# Antibody side chains at the surface of an LSD1-type zinc finger

The target was an LSD1 subclass zinc finger protein from Microbacteriaceae, possibly a single domain of it. The site combined short strands with cysteine-bearing loops, and the binder was an antibody Fv. All structures were computer models, and every shift in binding was a prediction, not a measurement.

Target sequence: MTLFDGNALAGDLADVLGPDATSARLRCAGCGSLGVLGRARTYRTAMGSVARCVDCDSVLVTVVTDGARRWVAMPGVRAALL

Starting design: VH: QVQLVQSGAEVKKPGSSVKVSCKASGGTFRNYLISWVRQAPGQGLEWMGWINLKNGITNYAQKFQGRVIITADESSNTAYMELNSLKSEDTAVYYCAKLAYSDSPSDILGSGNSLEIWGQGTMVTVSS VL: DIVLTQTPLSLPVSLGDQASISCRSSQSLDDNFGGSSLHWYLQKPGQSPKLLIYKASNRASGVPDRFSGSGSGTDFTLKISRVEAEDLGVYFCSQSDYSHIFTFGAGTKLELK

This is the structural model for those sequences.
């Protein structure tokens, strides 16, 4: 299990959000901070990936794969500026 | 191993304020979130808010917004909870607790982690 | 707001009994990775709460295997296979969300008959 920045999600999110997804700015629902997805504290495992707010550790983006499909959730994102 | 040590019991008059401290020591922290939780005598647990010890960012429960002030001293890894305009119903044990972070995939990937480490509690009595 | 409803509120037992405590949530607590953000704490008389079970079914360090948690969605159960004297106290379920906000059930007092 390895810590990355949010640029580690570029491949996963390009298929869902387009080629510039990691340049998106996300407003955290937990603390209100506005930050670039590419700089979020990101963890990758065989089960999936999560990007967390650098300021409050709220879960911003999750990516789960079940072999053939990719599921993306943004539970801690109040808003995104693409 | 992380430990949370709280300040001693306090007796207060209605209308006054109380400030309880919680010093975090030991271990290596992957996150610095300290929650405050209170328990009135014979009652359940009630979450009041959290603070990030490293940057001072807070989140308050709606019920306590405007009466509670949570602060931190980063140099001493100490959180403080101040409750203003005390009433008799504020008589409770006040706990600080640290958000769990483990190496298990469910904790790292999951959205909601537990409170693994608790302080010993601080009894605050508000008597008229 | 998420509401956690515990049943029963009082559970009288004899030592050696099996005990079962229910926690129901007003909303699903499932996460996207097959887990649930539901936790169980024990508070013994005069002590701080101690974590027993995290993420519905994972025993915290040092917790005996006679404690087990189960459930998903909105329905969760804590079981004690054989109650010992050290297990007496108040059991709380709790949920937390993506931004680390907590709510607690009202508690279940496990006490001797």
């Amino acid at each position: 299990m390895t810590l990355f920045d949010g640029n580690a999600l570029a491949g996963d999110l390009a298929d869902v959000l387009g080629p510039d997804a990691t340049s998106a700015r996300l407003r955290c629902a937990g603390c209100g901070s506005l930050g670039v997805l590419g700089r979020a504290r990101t963890y990758r495992t065989a089960m999936g990936s999560v990007a967390r707010c650098v300021d409050c550790d709220s879960v911003l983006v999750t990516v789960v794969t079940d072999g053939a499909r990719r599921w993306v959730a943004m539970p801690g994102v109040r808003a995104a500026l693409l | 191993q992380v430990q949370l040590v709280q300040s001693g019991a306090e007796v207060k008059k209605p209308g006054s304020s109380v400030k309880v401290s919680c010093k975090a020591s030991g271990g290596t922290f992957r996150n610095y979130l300290i929650s405050w939780v209170r328990q009135a005598p014979g009652q359940g647990l009630e979450w009041m808010g959290w603070i990030n010890l490293k940057n001072g960012i807070t989140n308050y429960a709606q019920k306590f917004q405007g009466r509670v002030i949570i602060t931190a001293d980063e140099s001493s890894n100490t959180a403080y909870m101040e409750l203003n305009s005390l009433k008799s119903e504020d008589t409770a044990v006040y706990y600080c607790a640290k958000l769990a972070y483990s190496d298990s995939p469910s904790d790292i990937l999951g959205s909601g982690n537990s409170l693994e480490i608790w302080g010993q509690g601080t009894m605050v009595t508000v008597s008229s | 707001d998420i509401v956690l409803t515990q049943t029963p509120l009082s559970l009288p037992v004899s030592l050696g009994d099996q005990a079962s405590i229910s926690c129901r949530s007003s909303q699903s607590l499932d996460d996207n990775f097959g887990g649930s953000s539901l936790h169980w704490y024990l508070q013994k008389p005069g002590q701080s709460p101690k974590l027993l079970i995290y993420k519905a079914s994972n025993r915290a360090s040092g917790v005996p295997d006679r404690f087990s948690g189960s459930g998903s969605g909105t329905d969760f159960t804590l079981k004690i296979s054989r109650v010992e004297a050290e297990d007496l106290g108040v059991y709380f379920c709790s949920q937390s969300d993506y931004s680390h906000i907590f709510t607690f059930g009202a508690g279940t007092k496990l006490e001797l008959k």

Residues were numbered sequentially along each chain, without an antibody numbering scheme. Binder residues are marked VH or VL, and all others belong to the target.

## CDR-H1 and CDR-H2

Step 1 made the swap VH N31S in CDR-H1, where the asparagine only grazed Asp57. Predicted binding afterwards was about the same. The serine made no lasting contact, while VH Tyr101 came to rest against Arg52. This peripheral position apparently contributed little, and the starting sequence remained the working design.

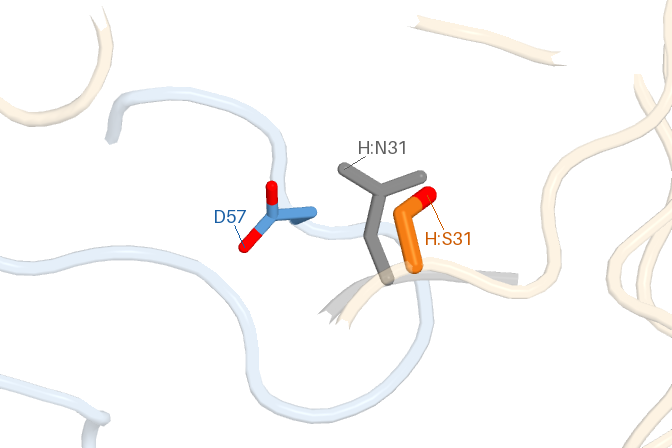
VH N31S beside Asp57, with the old side chain in gray, the new one in orange and the target in blue. Throughout, dashed lines are the polar contacts of just the one model drawn; the text goes by what most predictions agree on, which may be fewer bonds.

Step 2 tested VH W50Y in CDR-H2, where the tryptophan lay against Cys56. The likely effect was that binding became neither stronger nor weaker. The tyrosine only brushed Gly30 and Cys56, and VL His100 lost its hydrogen bond to the Cys56 backbone. A smaller ring seemed tolerable but offered no advantage, so the swap was not kept.

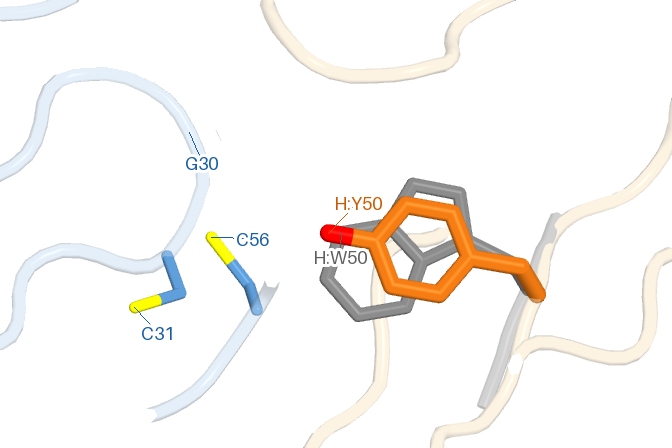
VH W50Y with Gly30, Cys31 and Cys56.

Step 3 introduced VH N55R, replacing a CDR-H2 asparagine that hydrogen-bonded to the Asp55 backbone. The swap weakened predicted binding and was dropped. The variant could not be placed reliably on the target, so its contacts were unknown. Arginine may have been too long for a position so close to the target's main chain.

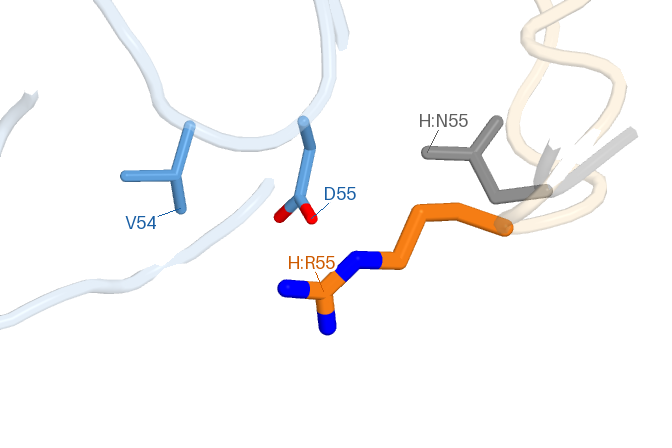
VH N55R with Val54 and Asp55.

Step 4 made VH L33Y in CDR-H1, where the leucine lightly touched Cys56. In the model, this seemed to diminish affinity greatly, and it was discarded. No dependable binding arrangement emerged. One possible reason was that the space beside the cysteine loop could hold a leucine but not a rigid aromatic ring.

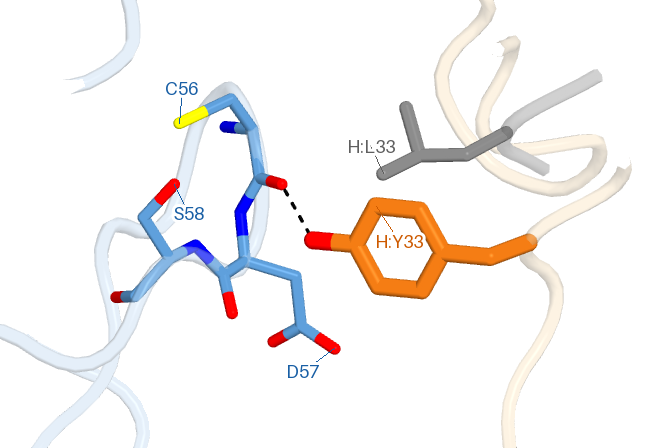
VH L33Y with Cys56, Asp57 and Ser58.

## CDR-H3, CDR-L3 and their neighbors

Step 5 combined VH N31S, VH I57F, VH L109G and VL H100N. VH Asn31 had grazed Asp57, VH Ile57 had rested on Asp55, and VH Leu109 had covered Thr45 and Met47 through Val50. VL His100 had leaned on Asp57 and hydrogen-bonded to the backbone of Cys56 and Asp57. For this variant, predicted association was favored over the working design, and all four swaps were carried forward.

The binder shifted on the target. VH Phe57 lay over Gly32, while VL Asn100 sat against Gly30 and hydrogen-bonded to its backbone and to Ser58. VH Ser31 only skimmed Asp55 and Cys56, as VH Gly109 did Val59. VH Leu33 and VH Trp50 settled against Cys31, and VH Asn52 and VH Asn55 released Asp55. A closer fit to the Gly30–Gly32 loop, where glycines leave the backbone accessible, may have explained the gain, but no single swap could be credited.

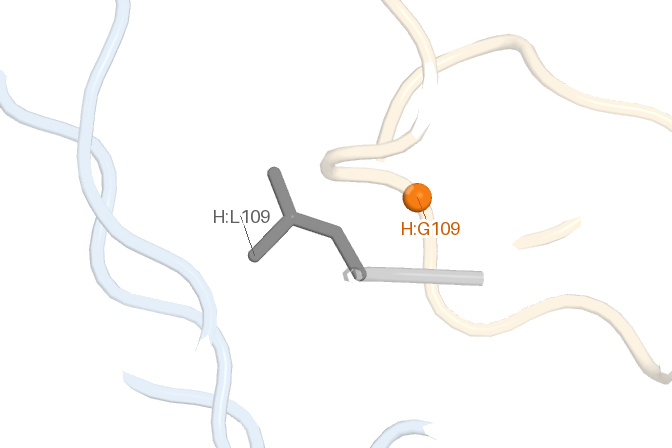
VH L109G, with the old binder laid onto the new pose and no target residue near enough to be drawn.

Step 6 combined VH Y101F, VH G109D, VH N113G and VL N100W. VH Tyr101 had rested on Asp57, VH Gly109 had skimmed Val59, and VH Asn113 had brushed Arg52 and Cys56 through Ser58. VL Asn100 had bonded to Gly30 and Ser58. Predicted binding afterwards was far weaker, and the set was rejected. The model gave no trustworthy placement. Lost polar groups, added charge or the bulk of tryptophan could each have contributed.

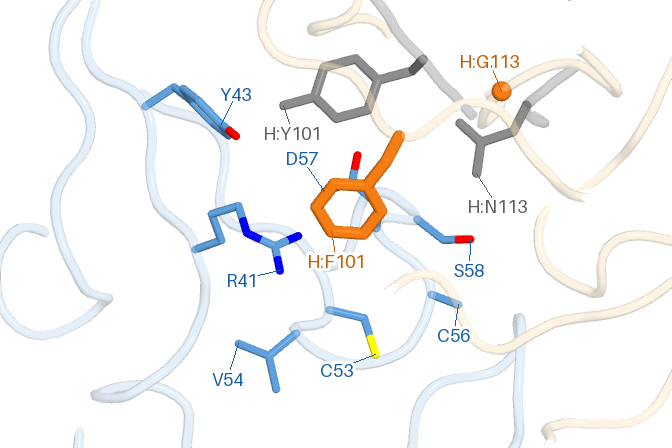
VH Y101F and VH N113G, laid onto the earlier design's pose, with Arg41, Tyr43, Cys53, Val54 and Cys56 through Ser58.

Step 7 tested VH D107N in CDR-H3, where the aspartate's backbone hydrogen-bonded to Arg52. The likely effect was that binding became stronger, and the swap joined the working design. The asparagine kept no stable contact with the target, so the contacts did not explain the gain.

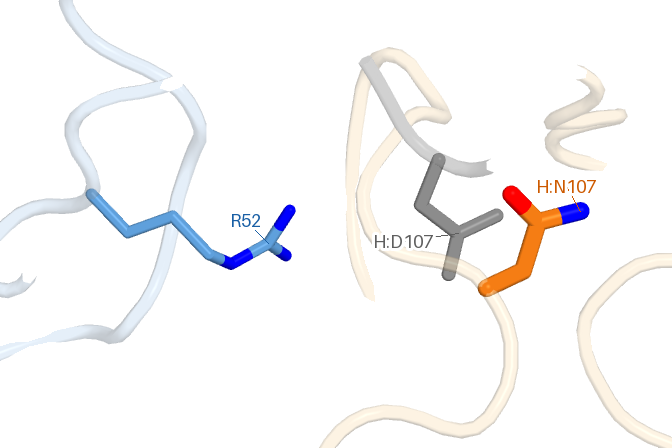
VH D107N beside Arg52.

Step 8 combined VH S31R, VH D103E, VH P105W and VL Y98F. VH Ser31 had skimmed Asp55 and Cys56, the VH Asp103 backbone had bonded to Arg41, and VH Pro105 had lain against Tyr43. VL Tyr98 had rested on Val59 and Pro75, with a main-chain hydrogen bond to Gly30. Together the swaps greatly weakened predicted binding and were dropped.

VL Phe98 preserved the tyrosine's contacts, and VH Trp105 reached Met1 through Leu3 as well as Tyr43. However, VH Arg31 put a positive charge near Arg41, VH Glu103 made no lasting contact, and VH Tyr101 lost its hold on Val54. Repulsion and a disturbed CDR-H3 plausibly outweighed the added contact, although the causes were not separated.

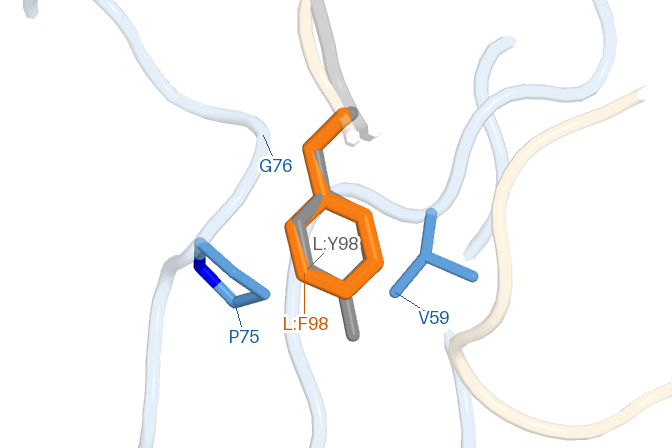
VL Y98F with Val59, Pro75 and Gly76.

## CDR-H2 at the Cys31 loop

Step 9 made VH N55T, removing an asparagine that now hydrogen-bonded to the Cys31 backbone. In the model, this seemed to diminish affinity, and it was not kept. The threonine merely brushed Cys31 and Ser33. Taken with the earlier arginine result, this suggested that asparagine had the reach and geometry to meet the target's backbone in either pose.

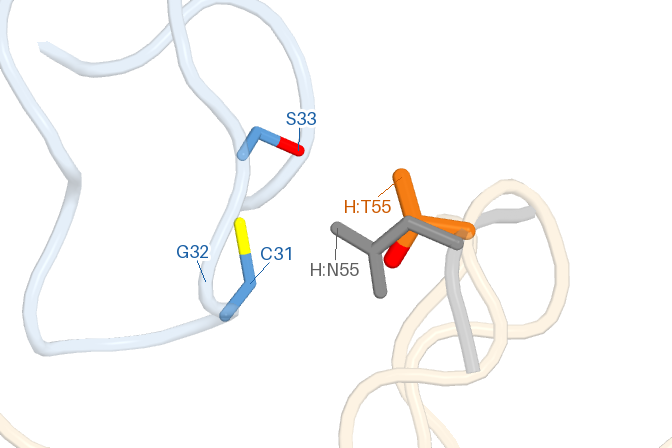
VH N55T with Cys31, Gly32 and Ser33.

## The center of CDR-H3

Step 10 tested VH Y101S. The tyrosine lay against Arg41 and Val54 through Asp57, and hydrogen-bonded to the Val54 backbone. Predicted association was strongly disfavored relative to the working design, which was retained. The serine had no persistent contact, and VH Ser102 and VH Asn113 lost hydrogen bonds to Asp57. The ring probably both covered this loop and held its own neighbors in position.

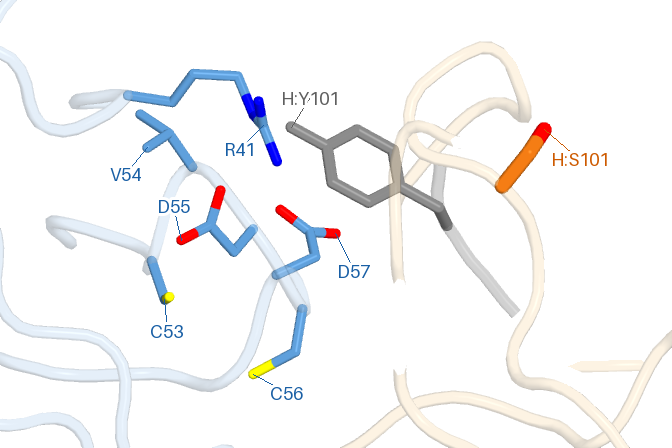
VH Y101S with Arg41 and Cys53 through Asp57.

Step 11 introduced VH S104Y at a position with no regular target contact. Predicted binding afterwards was stronger, and the swap was carried forward. The tyrosine made no stable contact either, and VL Tyr98 lost its main-chain bond to Gly30. The contacts offered no explanation, though an effect on the shape of CDR-H3 was possible.

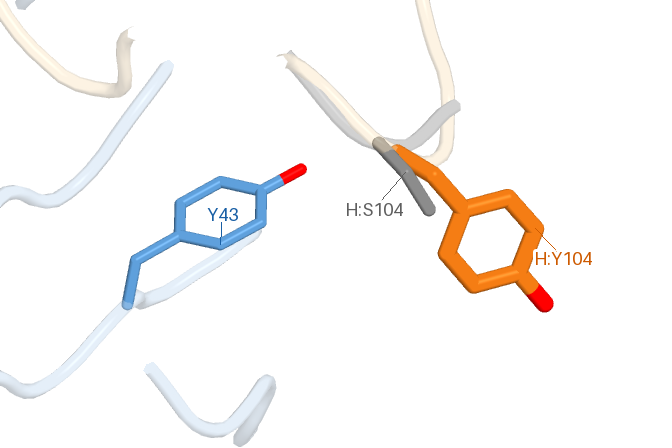
VH S104Y near Tyr43.

Step 12 applied VH Y101S to the updated working design, where the tyrosine still covered Val54 through Asp57 and bonded to the Val54 backbone. The likely effect was that binding became far weaker, and the swap was rejected. The serine only grazed Asp57. CDR-H1 gained contacts with Tyr43, Asp55 and Cys56, but the binder lost links from VH Asn55 to Cys31, VH Asp103 to Arg41 and VH Pro105 to Tyr43. These widespread losses again pointed to an anchoring role for the ring.

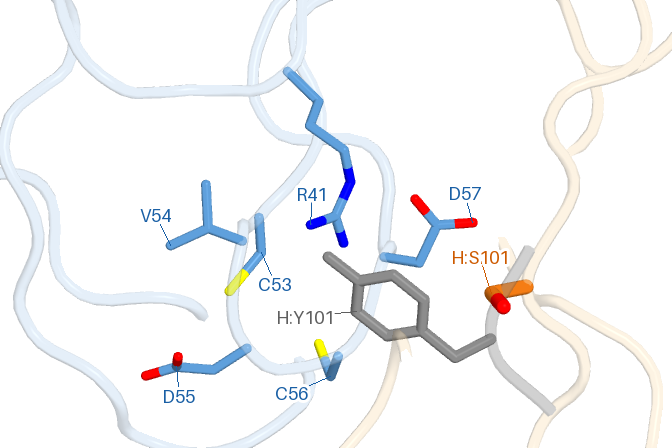
VH Y101S in the updated design, with Arg41 and Cys53 through Asp57.

## CDR-H2 and CDR-H3 beside the target's arginines

Step 13 made VH F57D, replacing the ring that lay over Gly32. The swap greatly weakened predicted binding and was discarded. The aspartate still touched Gly32 and formed a salt bridge with Arg78, and CDR-H3 gained contacts with Met1, Tyr43 and Arg52. However, VH Asn55 lost its bond to Cys31, and VH Leu99 left Cys56. An ion pair was probably a poor substitute for a nonpolar face over the glycine.

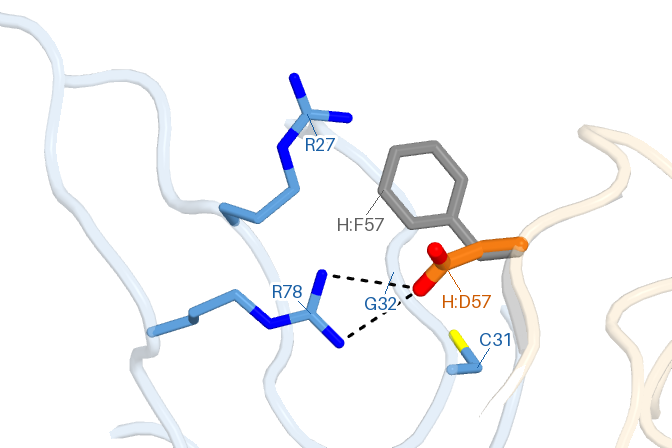
VH F57D with Arg27, Cys31, Gly32 and Arg78.

Step 14 combined VH S31N, D103R, N107D and N113F. VH Ser31 had skimmed Asp55 and Cys56, and VH Asn107 had grazed Arg52. VH Asp103 had formed a salt bridge with Arg41 and backbone hydrogen bonds to Arg41 and Tyr43, while VH Asn113 had bonded to Arg52 and Asp57. In the model, the set seemed to diminish affinity sharply, and it was dropped.

VH Asn31 met Cys56, and the VH Asp107 backbone bonded to Arg52. VH Arg103 made no lasting contact, VH Phe113 lay on Asp57 and Ser58 without hydrogen bonds, and VH Tyr101 lost Val54. Charge reversal near Arg41 and the loss of polar links were plausible causes, as was undoing the swap from step 7.

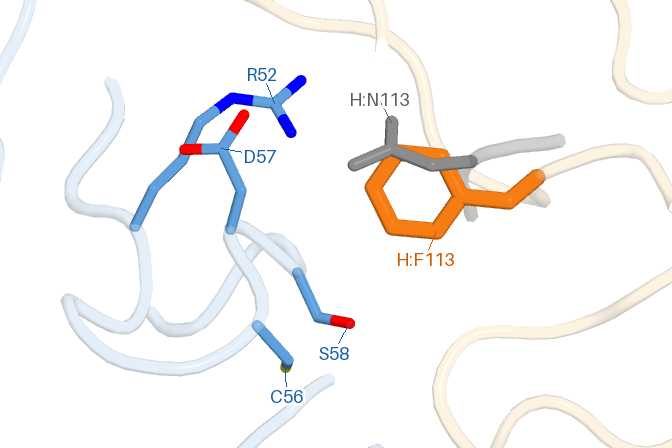
VH N113F with Arg52, Cys56, Asp57 and Ser58.

Step 15 tested VH D103T alone, at the aspartate that engaged Arg41 and Tyr43. Predicted association was on par with the working design, which stayed unchanged. The threonine kept the backbone bond to Tyr43. VH Tyr101 gained a hydrogen bond to Arg41, and VH Asn107 replaced VH Asn113 in bonding to Arg52. The salt bridge thus appeared dispensable, perhaps because neighbors compensated.

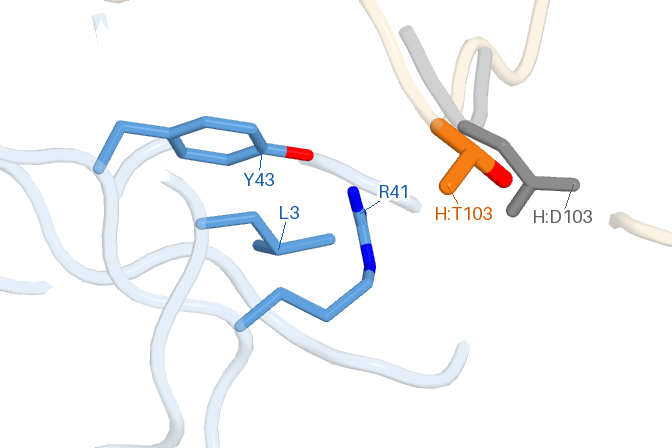
VH D103T with Leu3, Arg41 and Tyr43.

## The interface as a whole

The best design was the one reached at step 11, carrying VH N31S, I57F, S104Y, D107N and L109G, together with VL H100N. Its interface was modelled with confidence, and its predicted binding was far stronger than that of the starting design.

Final design: VH: QVQLVQSGAEVKKPGSSVKVSCKASGGTFRSYLISWVRQAPGQGLEWMGWINLKNGFTNYAQKFQGRVIITADESSNTAYMELNSLKSEDTAVYYCAKLAYSDYPSNIGGSGNSLEIWGQGTMVTVSS VL: DIVLTQTPLSLPVSLGDQASISCRSSQSLDDNFGGSSLHWYLQKPGQSPKLLIYKASNRASGVPDRFSGSGSGTDFTLKISRVEAEDLGVYFCSQSDYSNIFTFGAGTKLELK

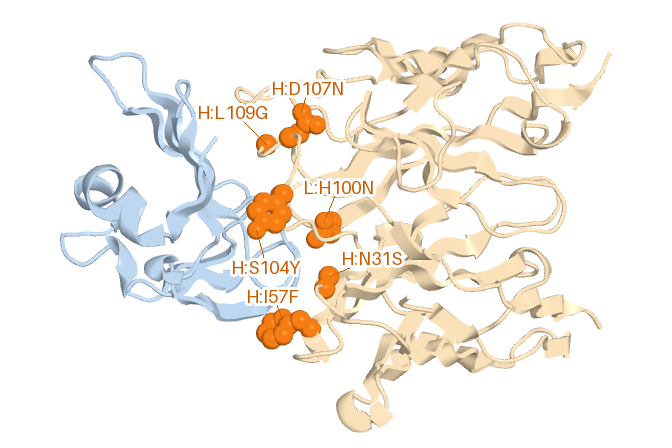
The final complex, with the target in pale blue, the binder in pale orange and side chains that differ from the start as orange spheres.

The predictions favored a binder that gripped both cysteine loops. Against Val54 through Asp57, they favored a large ring with a hydrogen-bonding tip, supplied by VH Tyr101. Against Gly30 through Gly32, they favored a nonpolar face at VH Phe57 and a compact amide at VH Asn55. VL Asn100 and VH Asn113 provided further polar links, although neither was tested alone. The remaining nonpolar contacts, including VH Ile108 on Met1, Tyr43 and Val50, and VL Phe33 on the strands around Val50 and Val64, were never varied.

The predictions also preferred asparagine over aspartate at VH 107 and tyrosine over serine at VH 104, for reasons the contacts did not reveal. They disfavored serine at VH 101, aspartate at VH 57, arginine or threonine at VH 55 and, in the starting pose, tyrosine at VH 33. Adding positive charge near Arg41 looked unfavorable, but only in combined swaps. Overall, the models favored close coverage of the loops and hydrogen bonds to their backbone over salt bridges to the target's arginines.